A minibinder against a BLUF domain-containing protein

The surface covered by the binder in this study ran across the β-sheet of a BLUF domain-containing protein from Marinilabiliales and onto the helices near its C-terminus. It was largely hydrophobic, with charged and polar groups scattered around it. The binder had 63 residues and laid two helices against this surface. All structures and binding effects described here were computed, and only experiments could confirm them.

Target sequence: MSKLIHIVYISISHRDLSEKELSDFLREIRAKNKKLNITGLLLYKDGSFIQVIEGEEETLQTLFKQVKNDSRHTNIIELLTEPITERSFPDWSMGFRVVETKDLEKIRGFSALMNEEHDSEVLPGIADQVLMLLNSFRHYT

Starting binder sequence: MDPEELIVYFFLAFRFLVKLIKNGGVSPEDYKNLIKIFRKFFKPILPYLKKNFKKNIKEEEDQ

Predicted complex (target, then binder):
């Protein structure tokens, strides 16, 4: 009896990937996923990846072990593994998107918030969820 | 918050977490707790990530 799951993980590219290297990486992933009946989504931002993969549990667990040994990834964090009733990306061996930062002032605000302790009055435009994450991390700095 | 901005901030928080761990002084227990916190904040982001991708997907070359 096969069980449909998804695994979501985040990682850092071993080095900055050129446009060609990223394209080759995607082609390799898409070919492998098609053979294994895996679907998913890859997000890329400034050397970091978020991947959502969907498929049979045994297949995905085996694949994820191989991902940990792939020289193109470091600092892999499994974010979520859980049963699903249906695929989110059924038509995509691997969807792909580059995520861009459009507002440099938001980056400066995030950096300031991470480096200083703030009371309930924080920089405008930062979501409560991000504030809670930042406050939690401050305990360990 | 715009779902796309939330995804951006999650990537930035990940980079900070990696830097924090690499700077040392994080015990194995603190490492486990930091990872648990990071995972907890991701769970509510996943639906927005899926919605954002589906909303913007038309063709691979649509920008």
């Amino acid at each position: 009896m096969s069980k449909l799951i998804h695994i979501v993980y985040i990682s850092i590219s071993h080095r900055d990937l050129s446009e060609k290297e990223l394209s080759d990486f995607l082609r390799e992933i898409r070919a492998k996923n098609k053979k294994l009946n895996i679907t998913g989504l890859l997000l890329y931002k400034d050397g970091s990846f978020i991947q959502v993969i969907e498929g049979e549990e045994e297949t995905l667990q085996t694949l994820f072990k191989q991902v940990k040994n792939d020289s193109r990834h470091t600092n892999i964090i499994e974010l979520l593994t859980e049963p699903i009733t249906e695929r989110s990306f059924p038509d995509w061996s691997m969807g792909f998107r580059v995520v861009e930062t459009k507002d440099l002032e938001k980056i400066r605000g995030f950096s300031a918030l991470m480096n200083e302790e703030h009371d309930s009055e924080v920089l405008p435009g930062i979501a409560d969820q991000v504030l809670m994450l930042l406050n939690s991390f401050r305990h360990y700095t | 918050m715009d779902p796309e901005e939330l995804i951006v901030y999650f990537f930035l928080a990940f980079r900070f977490l990696v830097k924090l761990i690499k700077n040392g002084g994080v015990s194995p227990e603190d490492y486990k707790n930091l990872i648990k916190i990071f995972r907890k904040f991701f769970k509510p982001i996943l639906p927005y990530l899926k919605k954002n991708f589906k909303k913007n997907i038309k063709e691979e070359e649509d920008q």

In the starting model, the binder's first helix set Phe11 and Phe14 on the sheet, while Tyr9 and Phe16 met the target's helices. The second helix ran past target Leu79 toward Ser88 and Trp92. Each design was made from, and compared with, the best one so far, called the reference. Changes always name binder residues.

The first design, Glu5Asp/Ile7His, was predicted to bind far worse than the starting binder. In the first helix, Glu5 had formed a salt bridge with target Lys106, and Ile7 had packed against target Val99. The variant could not be placed on the target with confidence. A shorter acid and a polar ring might each have disturbed these contacts, but their effects could not be separated.

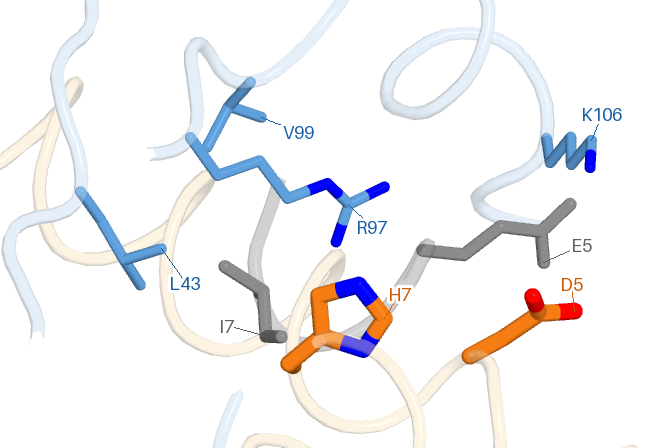
Glu5Asp/Ile7His near target Leu43, Arg97, Val99 and Lys106, with old side chains in gray, new ones in orange and target residues in blue. Here and below, any dashes link polar atoms that lie close in one sampled model; a bond that most other predictions lack is treated as absent in the text.

With Arg15His, predicted binding was greatly reduced. From the first helix, Arg15 had lain against target Ile12 and made hydrogen bonds to Ser48 and the backbone of Asp46. Histidine is shorter and usually uncharged, so it probably could not replace these bonds, and no reliable binding position emerged.

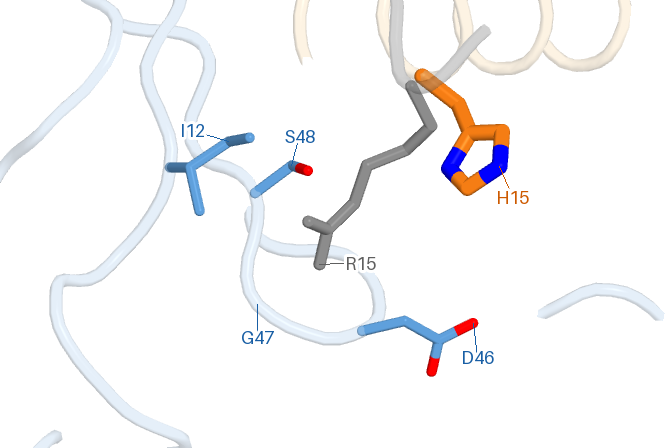
Arg15His laid onto the earlier design's pose, with target Ile12, Asp46, Gly47 and Ser48.

Asn56Lys was expected to help. Late in the second helix, Asn56 had only grazed target Arg97, whereas lysine packed against it, despite bringing a positive charge close to both Arg97 and Lys102 of the target. Elsewhere, binder Lys50 gained a salt bridge to target Glu54, and binder Lys54 reached target Trp92. The added contacts may have outweighed the repulsion. This design became the reference.

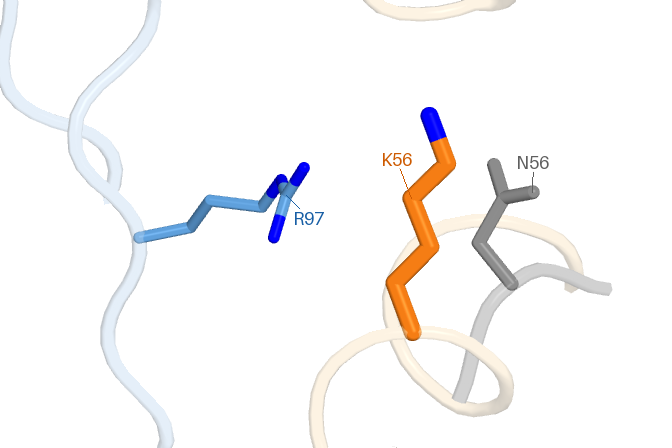
Asn56Lys beside target Arg97.

The modelled interface deteriorated with Lys50Ala. This second-helix lysine had hydrogen-bonded to target His6 and Ser88, paired with Glu54, and packed against Ser88 and Phe89. Alanine kept only the Phe89 contact, and the binder shifted on the target. A methyl group was probably too small to occupy the site.

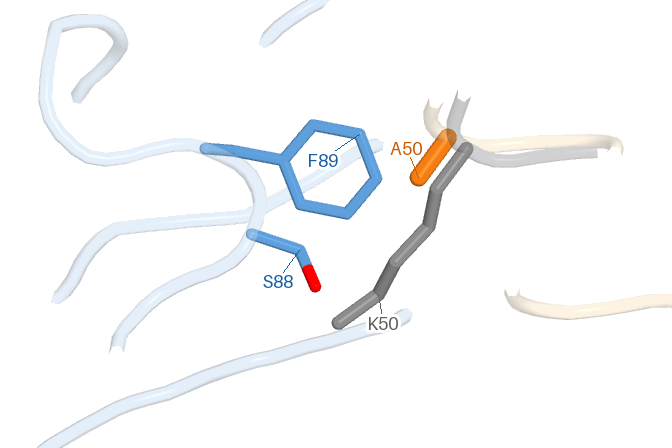
Lys50Ala with target Ser88 and Phe89, the old binder laid onto the new pose.

Phe11Met improved predicted binding. Phenylalanine had sat on the sheet among target Leu43, Lys45, Ser48, Phe49, Ile50 and Val99. Methionine gave up Leu43 and Val99, added Tyr44 and kept the rest. The binder also moved: its Glu4 gained a hydrogen bond to the backbone of target Glu100, and its Glu5 traded target Lys106 for Thr101. A flexible hydrophobic chain may have let the helix settle better than a rigid ring did. Met11 joined Lys56 in the reference.

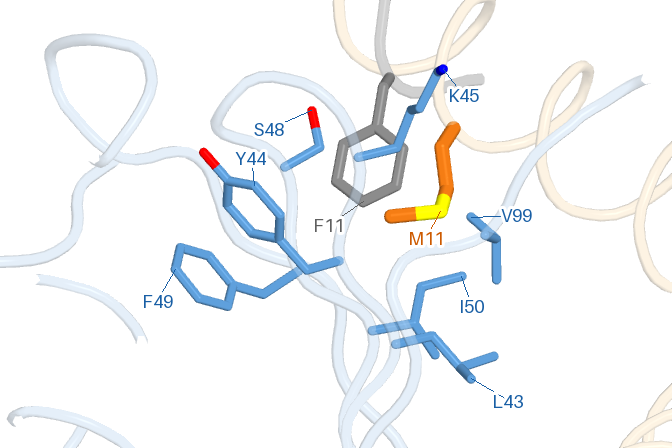
Phe11Met among target Leu43, Tyr44, Lys45, Ser48, Phe49, Ile50 and Val99.

Ile57Leu left predicted binding essentially unchanged. Near the end of the second helix, isoleucine had touched target Leu41 and Trp92, while leucine touched Phe89, Trp92 and Gly95. One set of nonpolar contacts seemed as serviceable as the other, and Ile57 stayed.

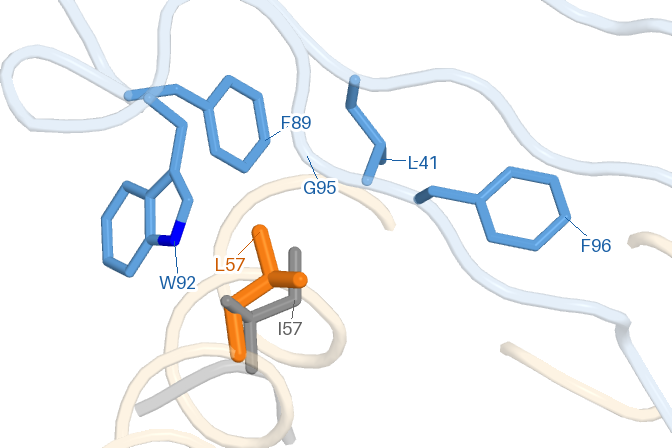
Ile57Leu with target Leu41, Phe89, Trp92, Gly95 and Phe96.

Phe41Leu was predicted to bind about as well as the reference. From the second helix, the ring had rested on target Leu134, Phe137 and Arg138, and leucine lost only Phe137. An aromatic ring therefore seemed dispensable here, but with no gain the change was not kept.

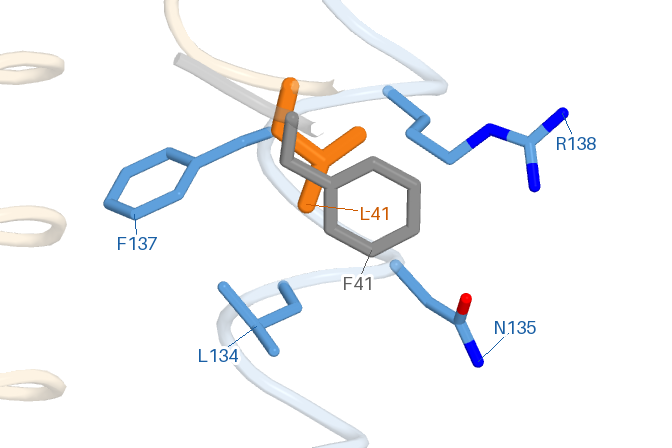
Phe41Leu beside target Leu134, Asn135, Phe137 and Arg138.

Ile37Asp/Leu46Arg was much less likely to bind, by the model. Both positions lay in the second helix, and residue 37 only brushed the target before and after. Leu46 had packed on target Val8 and Leu80; arginine kept Leu80 and formed a salt bridge with Glu82, but lost Val8. Placing charges beside hydrophobic surface may have cost more than the bridge returned, although neither change could be blamed alone.

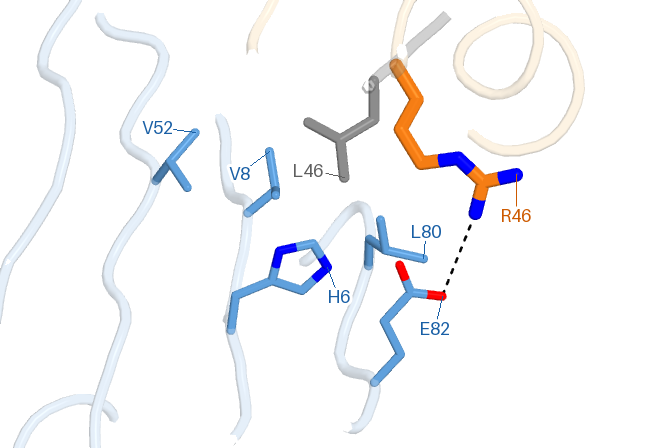
Leu46Arg with target His6, Val8, Val52, Leu80 and Glu82.

Ala13Glu was expected to hurt. This first-helix alanine had packed against target Leu133, whereas glutamate found no lasting partner, and binder Leu6 lost its contact with target Phe137. A larger, charged side chain was probably a poor match for the nonpolar face of this target helix.

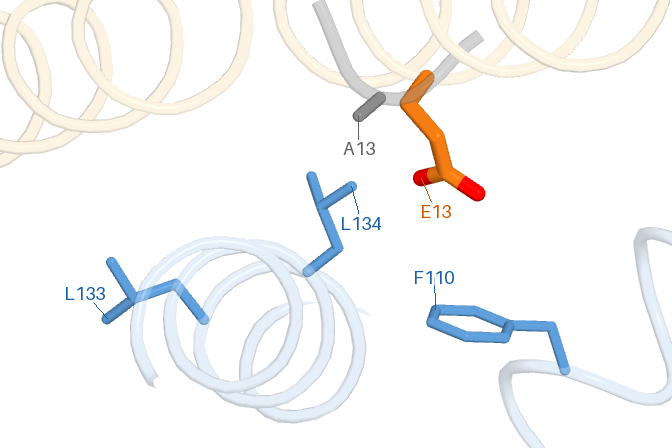
Ala13Glu near target Phe110, Leu133 and Leu134.

Lys54Arg made little difference to the modelled interface. Both residues reached from the second helix to hydrogen-bond with the backbone of target Ser88 and pack against Phe89 and Trp92, though arginine no longer packed on Ser88 itself. Either long, basic side chain appeared to suit this loop, and Lys54 remained.

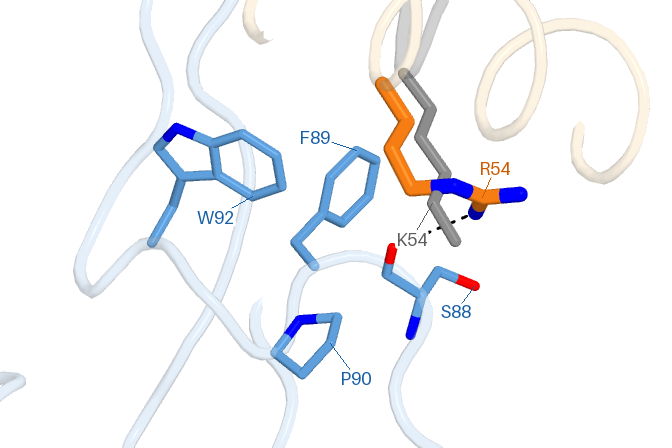
Lys54Arg with target Ser88, Phe89, Pro90 and Trp92.

For Glu4Asp/Lys50Leu, predicted binding was about the same as the reference. At the start of the first helix, aspartate kept the salt bridge to target Arg97, the Val99 contact and the bond to the Glu100 backbone. Leu50 lost all of lysine's polar bonds but still packed on target Ser88 and Phe89, and added Val52. Hydrophobic packing may have stood in for those bonds, though the two changes could also have offset each other. Neither was carried forward.

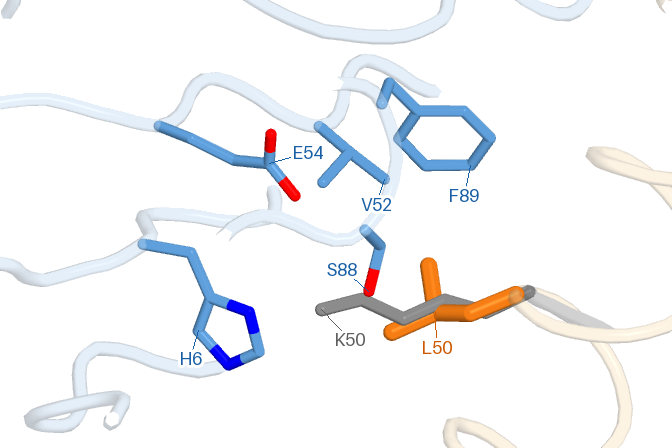
Lys50Leu with target His6, Val52, Glu54, Ser88 and Phe89.

Glu4Leu sharply reduced predicted binding. Leucine could form neither the salt bridge with target Arg97 nor the hydrogen bond to the Glu100 backbone, and it made only glancing contact with Arg97 and Val99. Neighboring binder Glu5 also lost its bond to target Thr101. The carboxylate had probably helped to pin down this end of the helix.

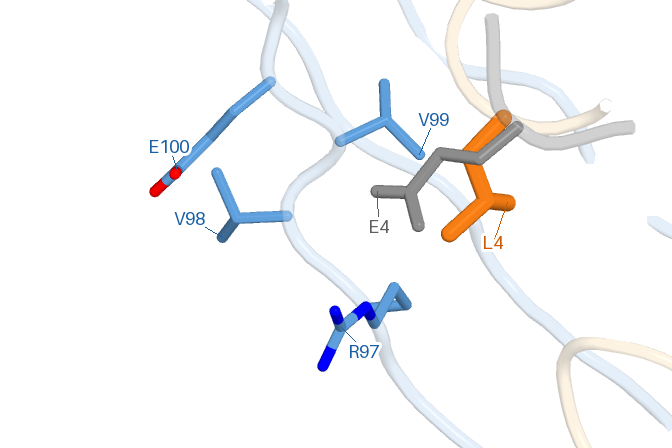
Glu4Leu beside target Arg97, Val98, Val99 and Glu100.

Val18Ile was expected neither to help nor to hurt. In the first helix, valine had touched target Ile12 and Asn75, and isoleucine touched only Asn75. The extra carbon brought no evident benefit, so Val18 was retained.

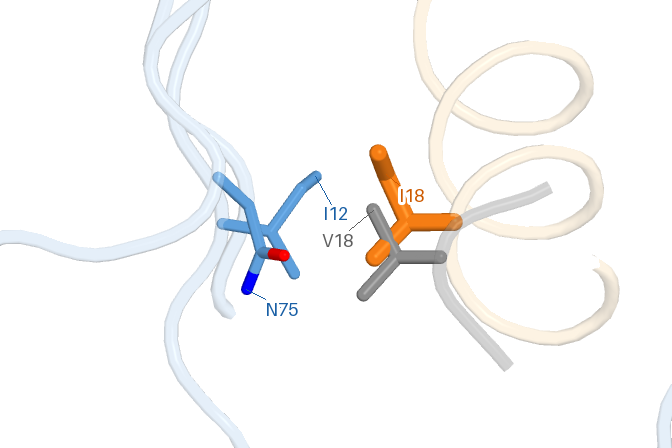
Val18Ile with target Ile12 and Asn75.

The Arg15Leu design was predicted to bind far worse. In this reference, arginine packed on target Ile12 and Met114 while still bonding to Ser48 and the Asp46 backbone. With leucine, as with histidine, the model found no dependable placement for the binder. Together these results suggested that the site needed arginine's reach and hydrogen-bond donors, which bulk alone could not supply.

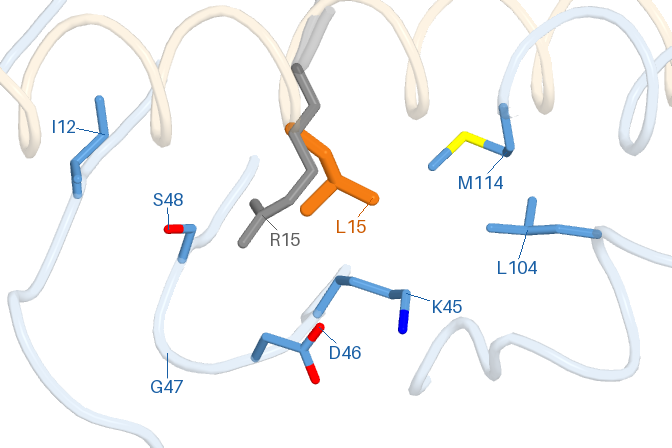
Arg15Leu with target Ile12, Lys45, Asp46, Gly47, Ser48, Leu104 and Met114.

With Lys50Arg, the modelled interface deteriorated greatly. Arginine kept the hydrogen bonds to target His6 and Ser88 but lost the Glu54 salt bridge and the packing on Phe89. The missing bridge was unlikely to be the whole explanation, since the design carrying Leu50 had also lacked it. More plausibly, the broad guanidinium group fitted poorly, so conserving the charge was not enough.

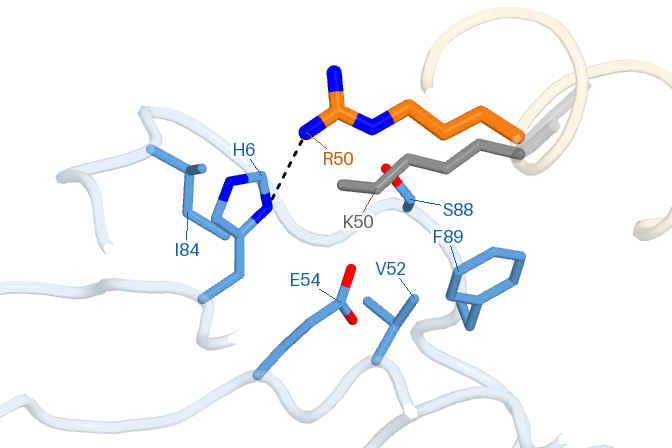
Lys50Arg with target His6, Val52, Glu54, Ile84, Ser88 and Phe89.

Phe14Leu/Lys19Tyr was more likely to bind, by the model. In the first helix, Phe14 had covered target Ile10, Ile12 and Ile77, while leucine touched only Ile10. Lys19 had packed on target Met114 and bonded to its backbone; tyrosine packed on both Met114 and His118 and bonded to the backbone of Glu116. Binder Met11 also gained target Ile10, and binder Lys22 bonded to target Asn75. The tyrosine may have gripped the loop better, or the leucine may have eased the fit on the sheet, but neither was tested alone. Both entered the reference.

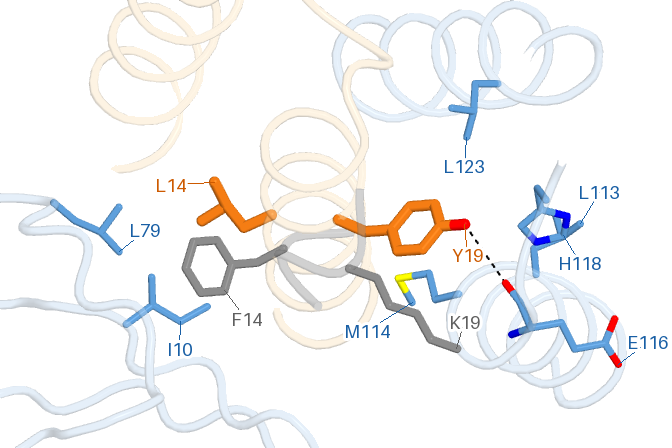
Phe14Leu/Lys19Tyr with target Ile10, Leu79, Leu113, Met114, Glu116, His118 and Leu123.

Ile57Leu, made on this new reference, again left predicted binding about where it was. Isoleucine had touched only target Trp92, and leucine added Leu41, Phe89 and Gly95. The wider contact did not translate into a predicted gain, and the change was set aside.

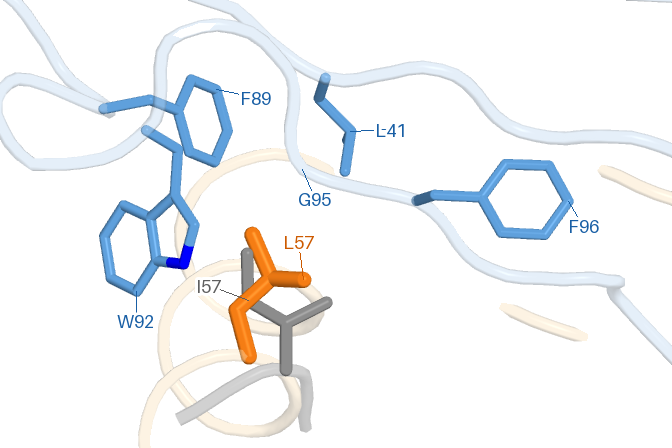
Ile57Leu among target Leu41, Phe89, Trp92, Gly95 and Phe96.

Glu4Asp, now on its own, reduced predicted binding. Aspartate kept the salt bridge to target Arg97 but lost the Val99 contact and the hydrogen bond to the Glu100 backbone. It had held both when paired with Lys50Leu on the earlier reference, so the shorter acid seemed able to span the site only in some settings.

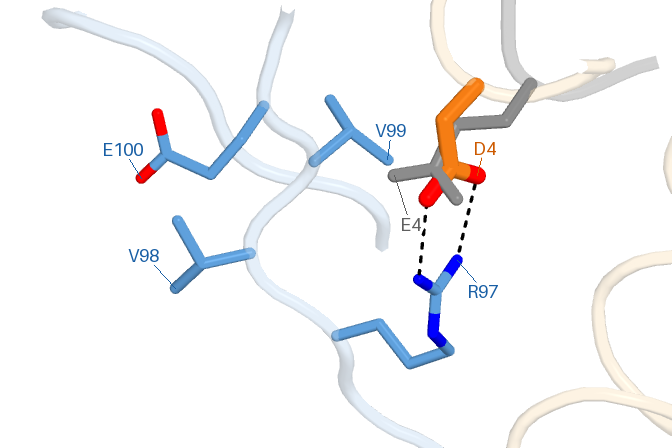
Glu4Asp beside target Arg97, Val98, Val99 and Glu100.

Ala13Glu, repeated on the current reference, was predicted to bind worse. This time glutamate packed on target Leu133 as alanine had, though binder Tyr9 again lost target Lys106. Losing the Leu133 contact thus could not explain both results, and an unpaired charge beside hydrophobic surface was the likelier cause.

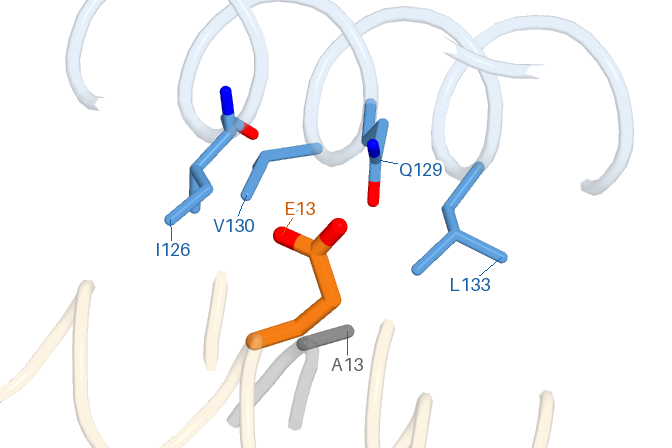
Ala13Glu near target Ile126, Gln129, Val130 and Leu133.

The best design overall was Phe11Met/Phe14Leu/Lys19Tyr/Asn56Lys. It was predicted to bind far better than the starting binder, and its interface was modelled with confidence.

Final binder sequence: MDPEELIVYFMLALRFLVYLIKNGGVSPEDYKNLIKIFRKFFKPILPYLKKNFKKKIKEEEDQ

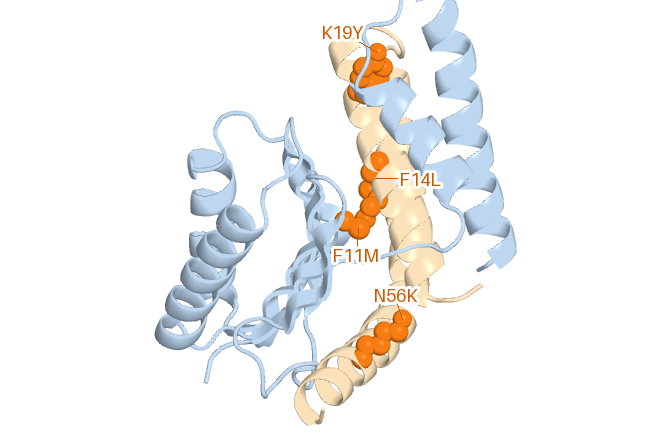
The whole final complex, with the target in pale blue, the binder in pale orange and the side chains that differ from the start as orange spheres.

Taken together, the predictions favored a hydrophobic center held by well-fitted polar anchors. On the sheet, they favored a flexible Met11 against target Ile10 and Ile50, and Leu14 in combination with a Tyr19 that reached target Met114 and His118. The anchors were Arg15 at the backbone of target Asp46, Glu4 at target Arg97 and Glu100, and Lys50 among target His6, Glu54, Ser88 and Phe89, where leucine was tolerated in a paired change. Lysine was preferred to asparagine at binder position 56, while positions 18, 41, 54 and 57 accepted similar side chains without predicted gain.

The predictions argued against replacing Arg15, shortening Glu4 or removing its charge, putting alanine or arginine at position 50, and placing an acid at position 13 beside target Leu133. On the weaker evidence of paired changes, they also favored keeping Glu5 and leaving binder positions 7, 37 and 46 hydrophobic.